Mutating a nanobody against a Brachyspira hampsonii nucleotidyltransferase domain

The surface this nanobody covered was a hydrophobic patch formed by two helical stretches and nearby loops, edged with lysines, glutamines and a glutamate. The target was the polymerase beta nucleotidyltransferase domain-containing protein of Brachyspira hampsonii. All structures and binding effects here were computed, not measured.

Target sequence: MPFIQKQIILKKLEKEGANKITIFGSFVKKEKSVFNDKSDIDILVNFKETKSMFEIMRIKNELEQMLSRKVDLVPENSIKDYMIESIEENKEVLL

Starting nanobody: DVQLQASGGGSVQAGGSLRLSCVASQNISSFIVMGWYRQVPGSQRERVALIAGDDAAYAGSVEGRFTISRDNAKNSIYLQMNNLKPEDSAVYYCRAFDNGFYWGQGTQVTVSS

Predicted starting complex, target first:
């Protein structure tokens, strides 16, 4: 996974109070620059204090602007059964 | 309120070099990411380089020729531009991201063939 995107995700989510951060899905396999790649980024996150849906959407939108691509920000308490296989196949733990 | 002041633009012949500076009104370590963007009239601003912590990324068109750097003590980021080409001519803007997004005023770079 491209290193600057990991730094952006880590710094942003830590600033928002995250204590667990995992990237999953196809983006984990990427090795190239953020500028020409339009791949979505899937993020599993846990926050020390529960965030409202509006707060999650704000954080997602800010990440999308910093990363210039679509972000799917999934709190741990929102994991659905159909996500489990993707998480298990490809993940990278950041925090 | 965050203020960013970019400087260092100018006119240079192709193959030449310039160094842009961007000074922030606050400690730059508080920003999640900073970077340089450029705009040619009639086009959208395009990302040129980003820096987050000690890591940098570049547009393919400038990779190997431009270097972004950071000096926390001077609250500044820099863009060293080497081997300049006419297509690098643009207004260059610095940008910073924390909980908000901030733009500096532009500095004109003109590269003549």
């Amino acid at each position: 996974m491209p290193f600057i995107q990991k730094q952006i995700i880590l710094k942003k989510l830590e600033k928002e109070g995250a204590n667990k951060i995992t990237i999953f899905g196809s983006f984990v396999k990427k090795e190239k620059s953020v500028f020409n790649d339009k791949s979505d980024i899937d993020i599993l996150v846990n926050f020390k204090e529960t965030k409202s849906m509006f707060e999650i959407m704000r954080i997602k939108n800010e990440l999308e602007q910093m990363l210039s691509r679509k972000v799917d920000l999934v709190p741990e308490n929102s994991i659905k059964d159909y996500m489990i296989e993707s998480i298990e196949e490809n993940k990278e733990v950041l925090l | 309120d965050v203020q960013l002041q970019a400087s260092g633009g100018g006119s240079v012949q192709a193959g030449g070099s310039l160094r842009l500076s961007c000074v922030a009104s606050q400690n730059i370590s508080s920003f999640i990411v900073m970077g340089w963007y450029r705009q040619v009239p009639g086009s959208q601003r395009e990302r040129v380089a980003l820096i987050a912590g000690d890591d940098a990324a570049y547009a393919g068109s400038v990779e190997g020729r431009f270097t972004i750097s950071r000096d926390n003590a001077k609250n500044s980021i820099y863009l060293q531009m080497n081997n300049l080409k006419p297509e690098d001519s643009a207004v260059y803007y610095c940008r910073a991201f924390d909980n908000g997004f901030y733009w500096g005023q532009g500095t004109q770079v003109t590269v003549s063939s």

Numbering is sequential along each chain, not by an antibody scheme. Each mutant was compared with the parent sequence, meaning the best design up to that point, and every mutation was in the nanobody.

1. A52P/D55N/F101Y changed CDR2 residues lying against target I4 and F3, respectively, and a CDR3 ring against target E62 and Q65. Predicted target binding was greatly diminished. No reliable complex emerged, so the cause was unclear, though proline may have distorted CDR2.

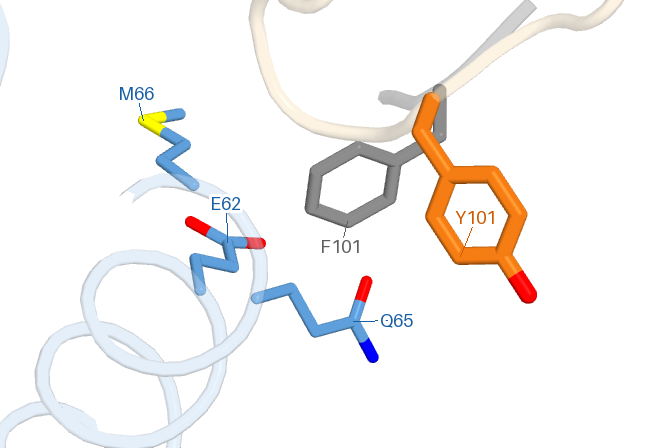
F101Y beside target E62, Q65 and M66, with the old side chain gray, the new one orange and target residues blue. These views use one predicted model apiece and draw its polar contacts as dashes; the description keeps to bonds found in a majority of the models.

2. I32P/V33K altered CDR1, where both residues touched target I8 and M66, and I32 also reached target K11 and K12. The variant's computed affinity decreased sharply, and it could not be placed with confidence. Proline restricts the backbone and lysine is costly to bury among hydrophobic groups, so either could have been responsible.

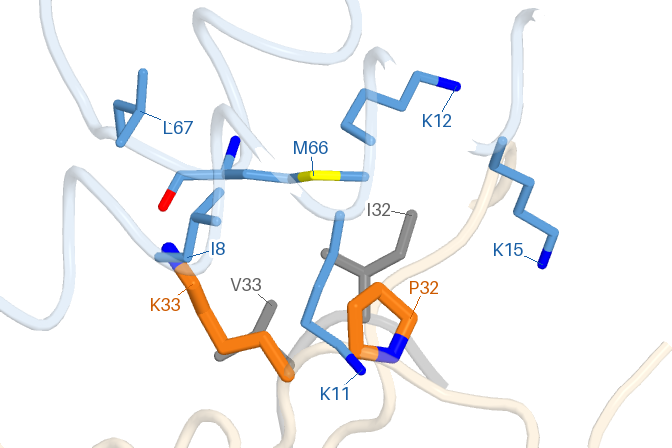
I32P/V33K laid onto the parent's pose, near target I8, K11, K12 and M66.

3. D55N/F97I/F101Y replaced the aspartate on target F3, the CDR3 ring on target M66 and the ring on target E62 and Q65. With these mutations, the modelled association seemed to deteriorate badly. There was no trustworthy pose to interpret. D55N and F101Y had also been in the first mutant, so F97I could not be singled out.

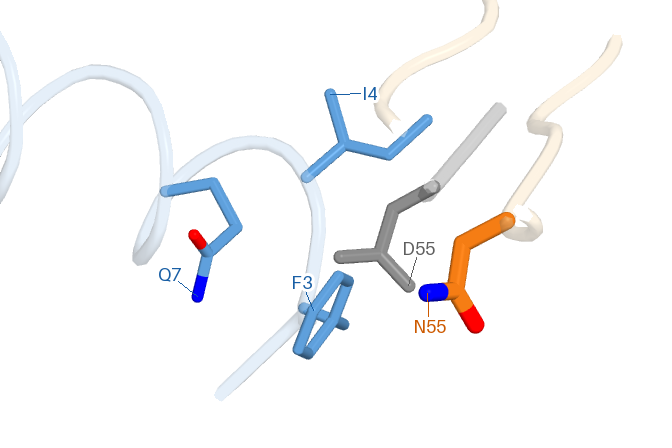
D55N beside target F3, I4 and Q7.

4. L50F/A56Y/A59G was confined to CDR2, where L50 and A59 rested on target F35 and A56 grazed target I4. Predicted binding was diminished. Both new rings only brushed target I4, and G59 hardly reached target F35. Lost packing around that phenylalanine was the likely cost, with the added bulk giving little in return.

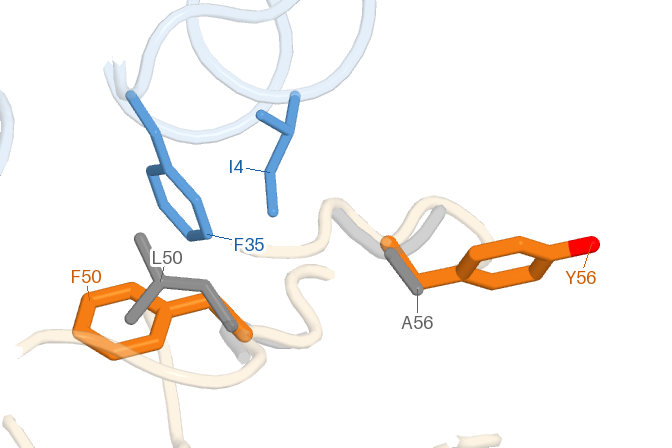
L50F/A56Y near target I4 and F35.

5. D55A/A56T changed the CDR2 aspartate against target F3 and its neighbor, which skimmed target I4. This variant's predicted affinity increased, and it became the parent sequence. A55 lay against target F3, I4 and Q7, while T56 stayed marginal. A methyl group probably suited this largely nonpolar spot better than a carboxylate, which prefers water, although the mutations were never separated.

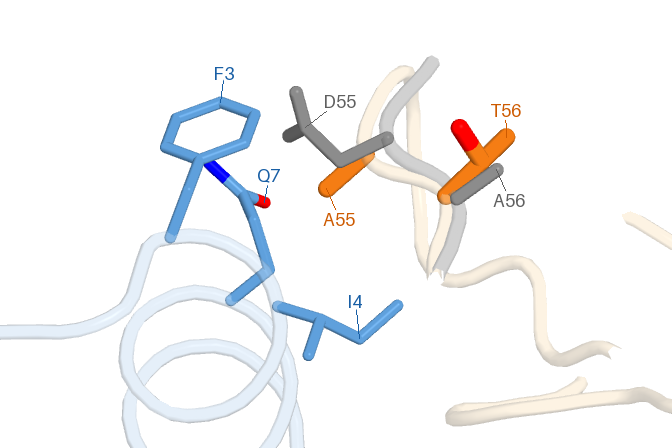
D55A/A56T beside target F3, I4 and Q7.

6. I32Y/A57D/A59P replaced the CDR1 isoleucine among target I8, K11, K12, K15 and M66, and CDR2 alanines on target F35, with A57 also on target I4. The computed association seemed to deteriorate severely, leaving no convincing binding mode. Tyrosine may have been too large, and aspartate would have pressed a charge against hydrophobic side chains.

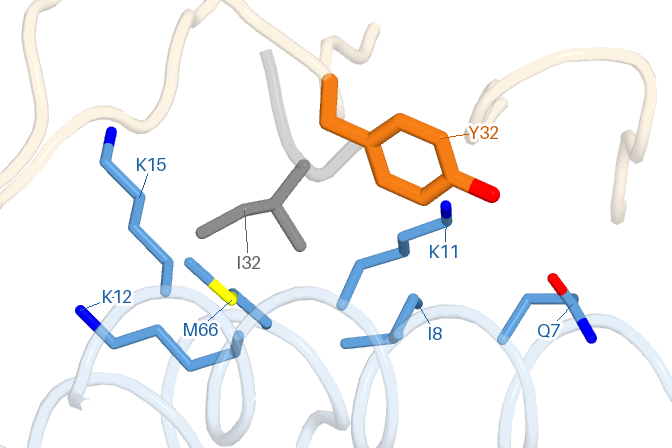
I32Y among target I8, K11, K12, K15 and M66.

7. A55S/F97L/D98S changed the alanine on target F3, I4 and Q7, the ring now on target K12, E62 and M66, and a CDR3 aspartate grazing target K12 and K15. Expected binding was much diminished. No dependable pose was found. A hydroxyl at 55 or the loss of the flat ring at 97 might have weakened nonpolar packing.

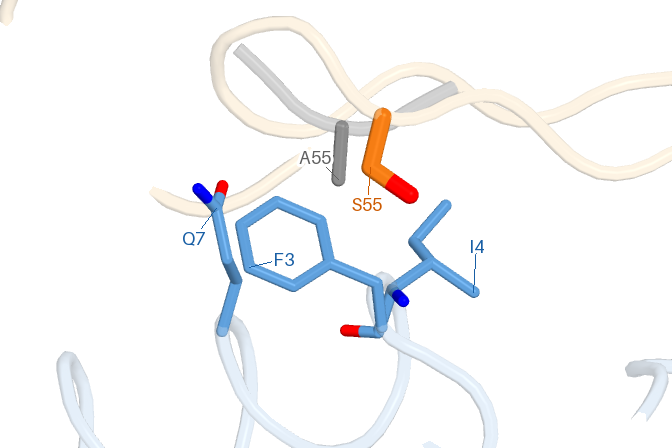
A55S beside target F3, I4 and Q7.

8. S29G/L50I altered a CDR1 serine just reaching target K11 and the leucine on target F35. The variant's modelled affinity decreased. G29 made no lasting contact, while I50 touched both target I4 and F35. Those contacts did not readily explain the decline, though glycine may have loosened CDR1.

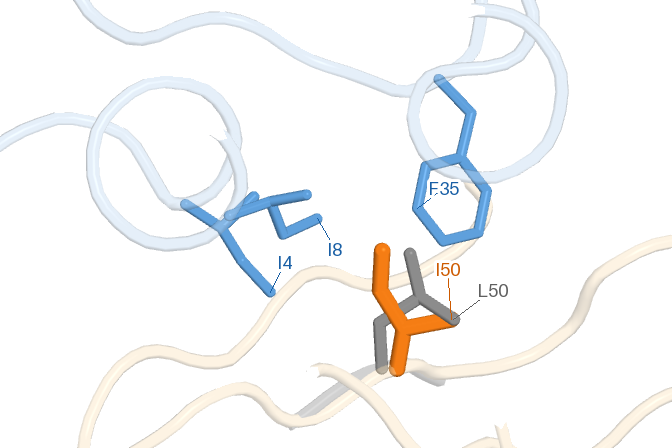
L50I near target I4, I8 and F35.

9. I51F/R95L involved a CDR2 residue skimming target I4 and a CDR3 residue skimming target Q65. With this pair, the predicted association seemed to deteriorate greatly, and the nanobody had no clear placement. Such light contacts hardly accounted for that, so these residues may have supported the nanobody's own structure.

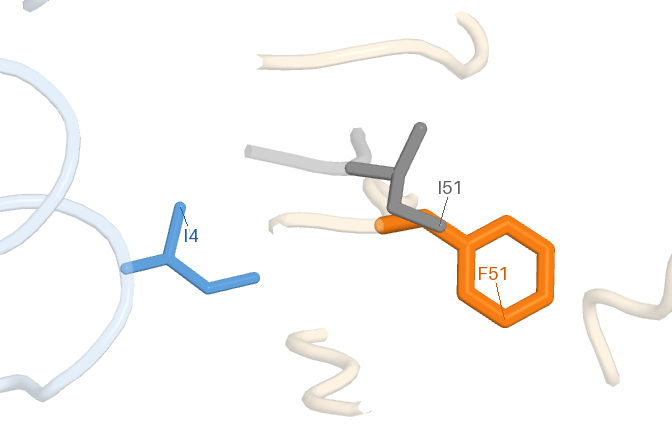
I51F near target I4.

10. T56V/F97R changed the threonine at the edge of target I4 and the ring on target K12, E62 and M66. Computed binding was diminished. V56 remained peripheral, while R97 touched target M66 and hydrogen-bonded to target Q65. Binder L50 gained target I4, and binder N99 bonded to target K12. However, binder V33 and F101 both lost target M66, and F101 also lost target Q65. The gains apparently did not repay that packing.

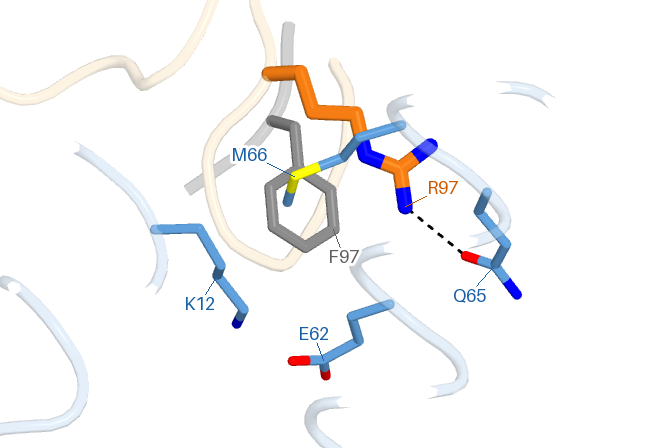
F97R among target K12, E62, Q65 and M66.

11. L50K/F97Y/F101A replaced the leucine on target F35 and both CDR3 rings on target M66. The variant's predicted affinity decreased steeply. K50 lay along target I4 and F35 and bonded to the target M66 backbone, and Y97 met target Q65 and M66. A101 held no stable contact, and binder S30 and I32 lost their hold on target K15. Removing the ring at 101 and partly burying a lysine were both plausible costs.

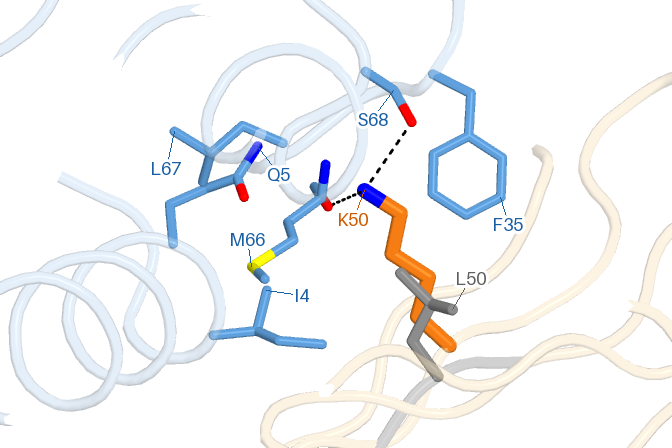
L50K near target I4, F35 and M66.

12. S30R/F97G/F101W changed the CDR1 serine whose backbone bonded to target K15, plus the same rings on target M66. Here the modelled association seemed to deteriorate. R30 only grazed target K15 and G97 only grazed target M66, though W101 still covered that methionine. Binder L50 gained target I4 and binder N99 bonded to target K12, but binder I32, V33 and A55 lost target K15, M66 and F3, respectively. A larger ring apparently could not offset these losses.

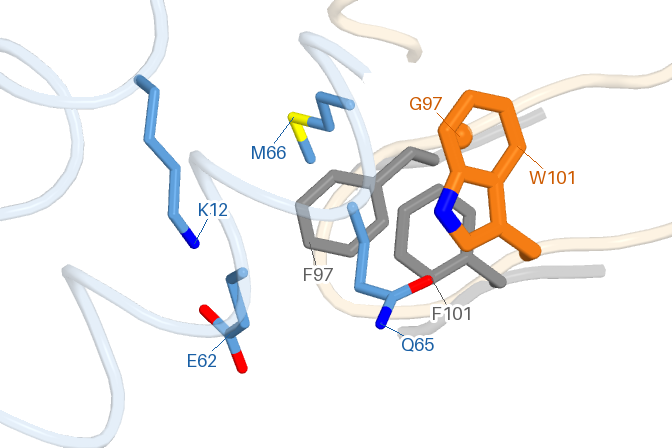
F97G/F101W beside target K12, E62, Q65 and M66.

13. L50V/Y58T shortened the leucine on target F35 and a CDR2 tyrosine that brushed the same ring. Expected binding was diminished. V50 met target I4 instead, T58 stayed marginal, and binder S30 lost its bond to target K15. Valine was perhaps too short to reach target F35.

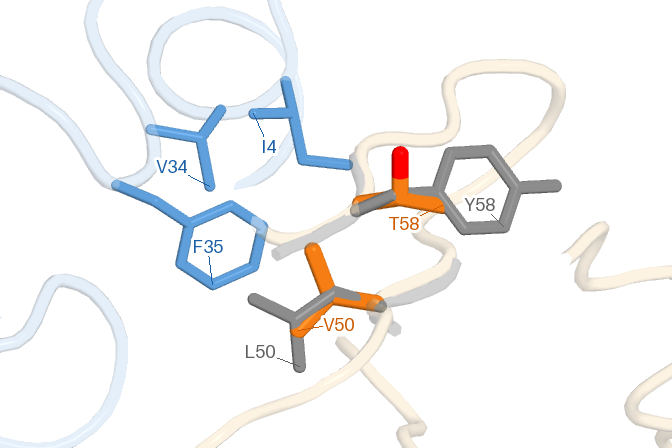
L50V/Y58T near target I4, V34 and F35.

14. D54N/A55H altered a CDR2 aspartate grazing target F3 and the alanine on target F3, I4 and Q7. The variant's computed affinity decreased greatly. N54 had no persistent contact, and H55 kept target F3 and Q7 but lost I4. Histidine may have been too bulky to sit as closely as alanine.

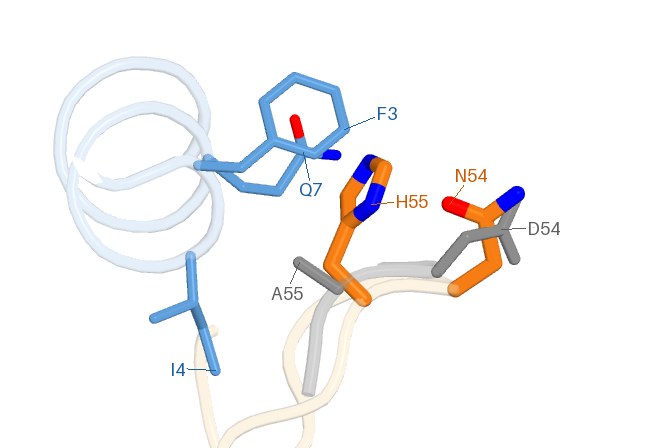
D54N/A55H beside target F3, I4 and Q7.

15. A52I/F97N replaced an alanine on target I4 and the ring on target K12, E62 and M66. With both in place, the predicted association seemed to deteriorate sharply. No credible complex resulted. Crowding at 52, or a polar amide against the target methionine, could have been the reason.

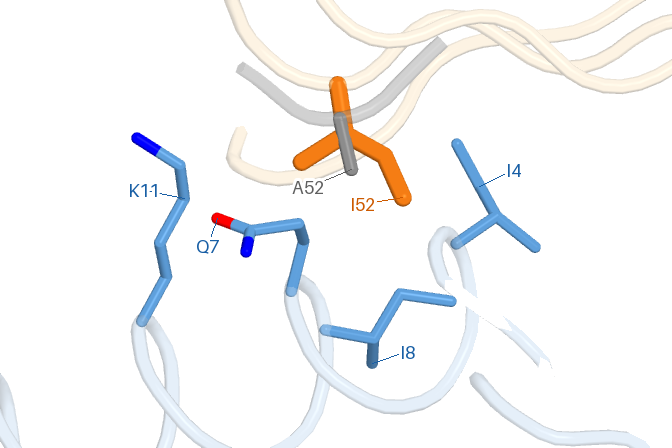
A52I near target I4, Q7, I8 and K11.

16. F31L/I32Y changed a CDR1 ring lightly touching target K11 and the isoleucine amid target I8, M66 and the nearby lysines. Modelled binding was heavily diminished, with no reliable pose. Both mutants carrying I32Y fared this way, suggesting a poor fit for tyrosine, though neither tested it alone.

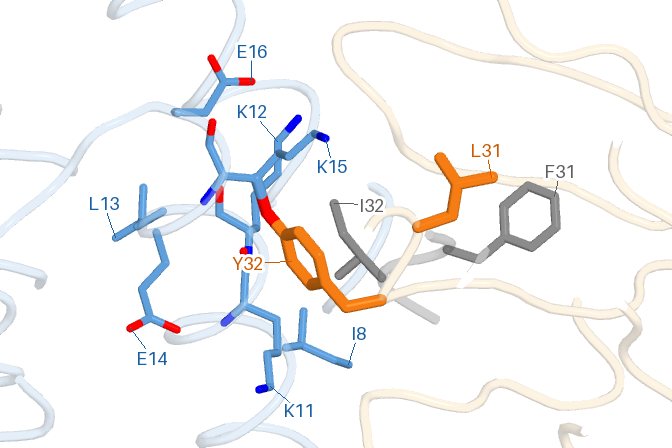
F31L/I32Y near target I8, K11, K12 and K15.

17. S30D/A57S/N99R replaced the serine bonded to target K15, the alanine on target I4 and F35, and a CDR3 asparagine skimming target K15 and E62. The variant's expected affinity decreased. D30 and S57 kept the earlier contacts, but R99 sat near target R58, making repulsion between positive charges a plausible cause.

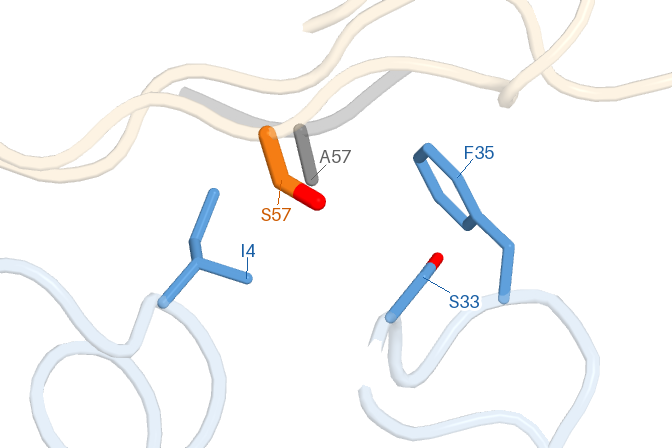
A57S near target I4, S33 and F35.

18. S29D/G53N/D98L changed CDR1 and CDR2 residues that just reached target K11, and the aspartate grazing target K12 and K15. With these mutations, the predicted association seemed to improve, and this became the parent sequence. N53 hydrogen-bonded to target Q7 and K11, and the backbones of binder D29 and F31 also bonded to that lysine. L98 only brushed target K15. Binder L50 gained target I4, while binder A55 lost target F3. The polar network around target K11 probably helped, perhaps aided by the nearby negative charge, but no mutation was isolated.

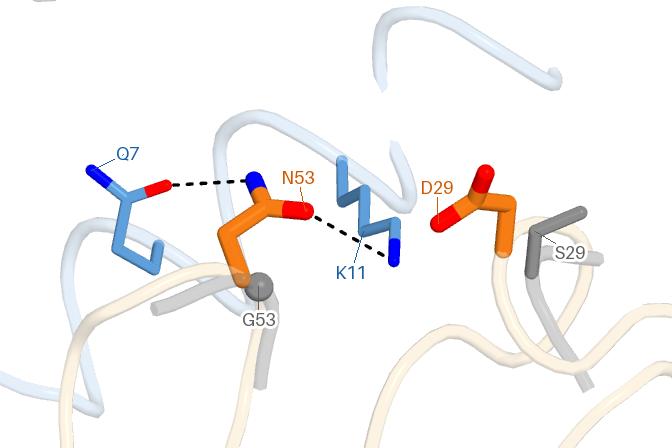
S29D/G53N beside target Q7 and K11.

19. N53L/F97H/F101K replaced the asparagine bonded to target Q7 and K11, the ring on target E62 and M66, and the ring on target Q65 and M66. Computed binding was greatly diminished, and the pose became uncertain. Leucine's side chain cannot hydrogen-bond, and the CDR3 replacements were more polar, so both regions may have suffered.

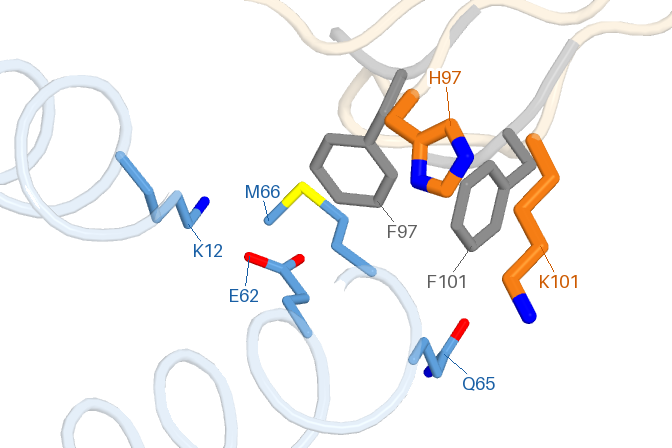
F97H/F101K laid onto the parent's pose, near target K12, E62, Q65 and M66.

The best design was mutant 18, carrying S29D/G53N/D55A/A56T/D98L relative to the start. Its predicted binding was far better than the starting nanobody's, with moderate confidence in the modelled interface.

Final nanobody: DVQLQASGGGSVQAGGSLRLSCVASQNIDSFIVMGWYRQVPGSQRERVALIANDATAYAGSVEGRFTISRDNAKNSIYLQMNNLKPEDSAVYYCRAFLNGFYWGQGTQVTVSS

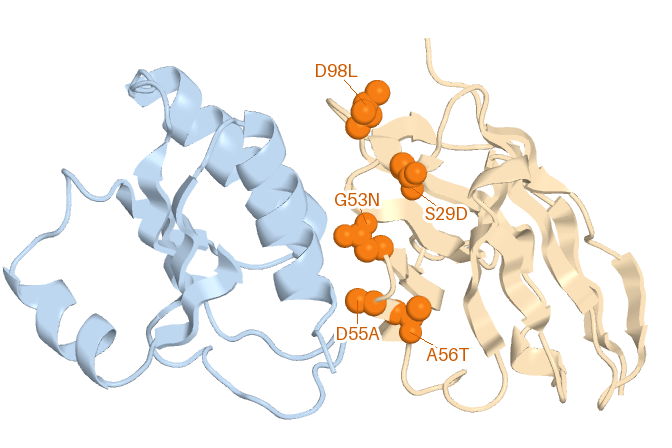
The whole final complex, with the target pale blue, the binder pale orange and side chains that differ from the start as orange spheres.

For this target, the predictions favored a hydrophobic center with hydrogen bonds around its rim. Aliphatic I32 and V33 on the binder covered target I8 and M66, with phenylalanines at 97 and 101 closing around that methionine. Binder L50 and alanines at 52, 55, 57 and 59 fitted the surface around target I4 and F35. Framework R47, never mutated, lay on target F35 and bonded to target S68. At the rim, the favored design offered an amide at 53 to target Q7 and K11, and the CDR1 backbone at 29 to 31 to target K11 and K15.

The predictions argued against charges or prolines in the hydrophobic center, bulky replacements at binder positions 32, 52 and 55, swapping out L50 or either CDR3 phenylalanine, and a positive charge near target R58. Every mutant combined several mutations, so these preferences for single positions remain inferences.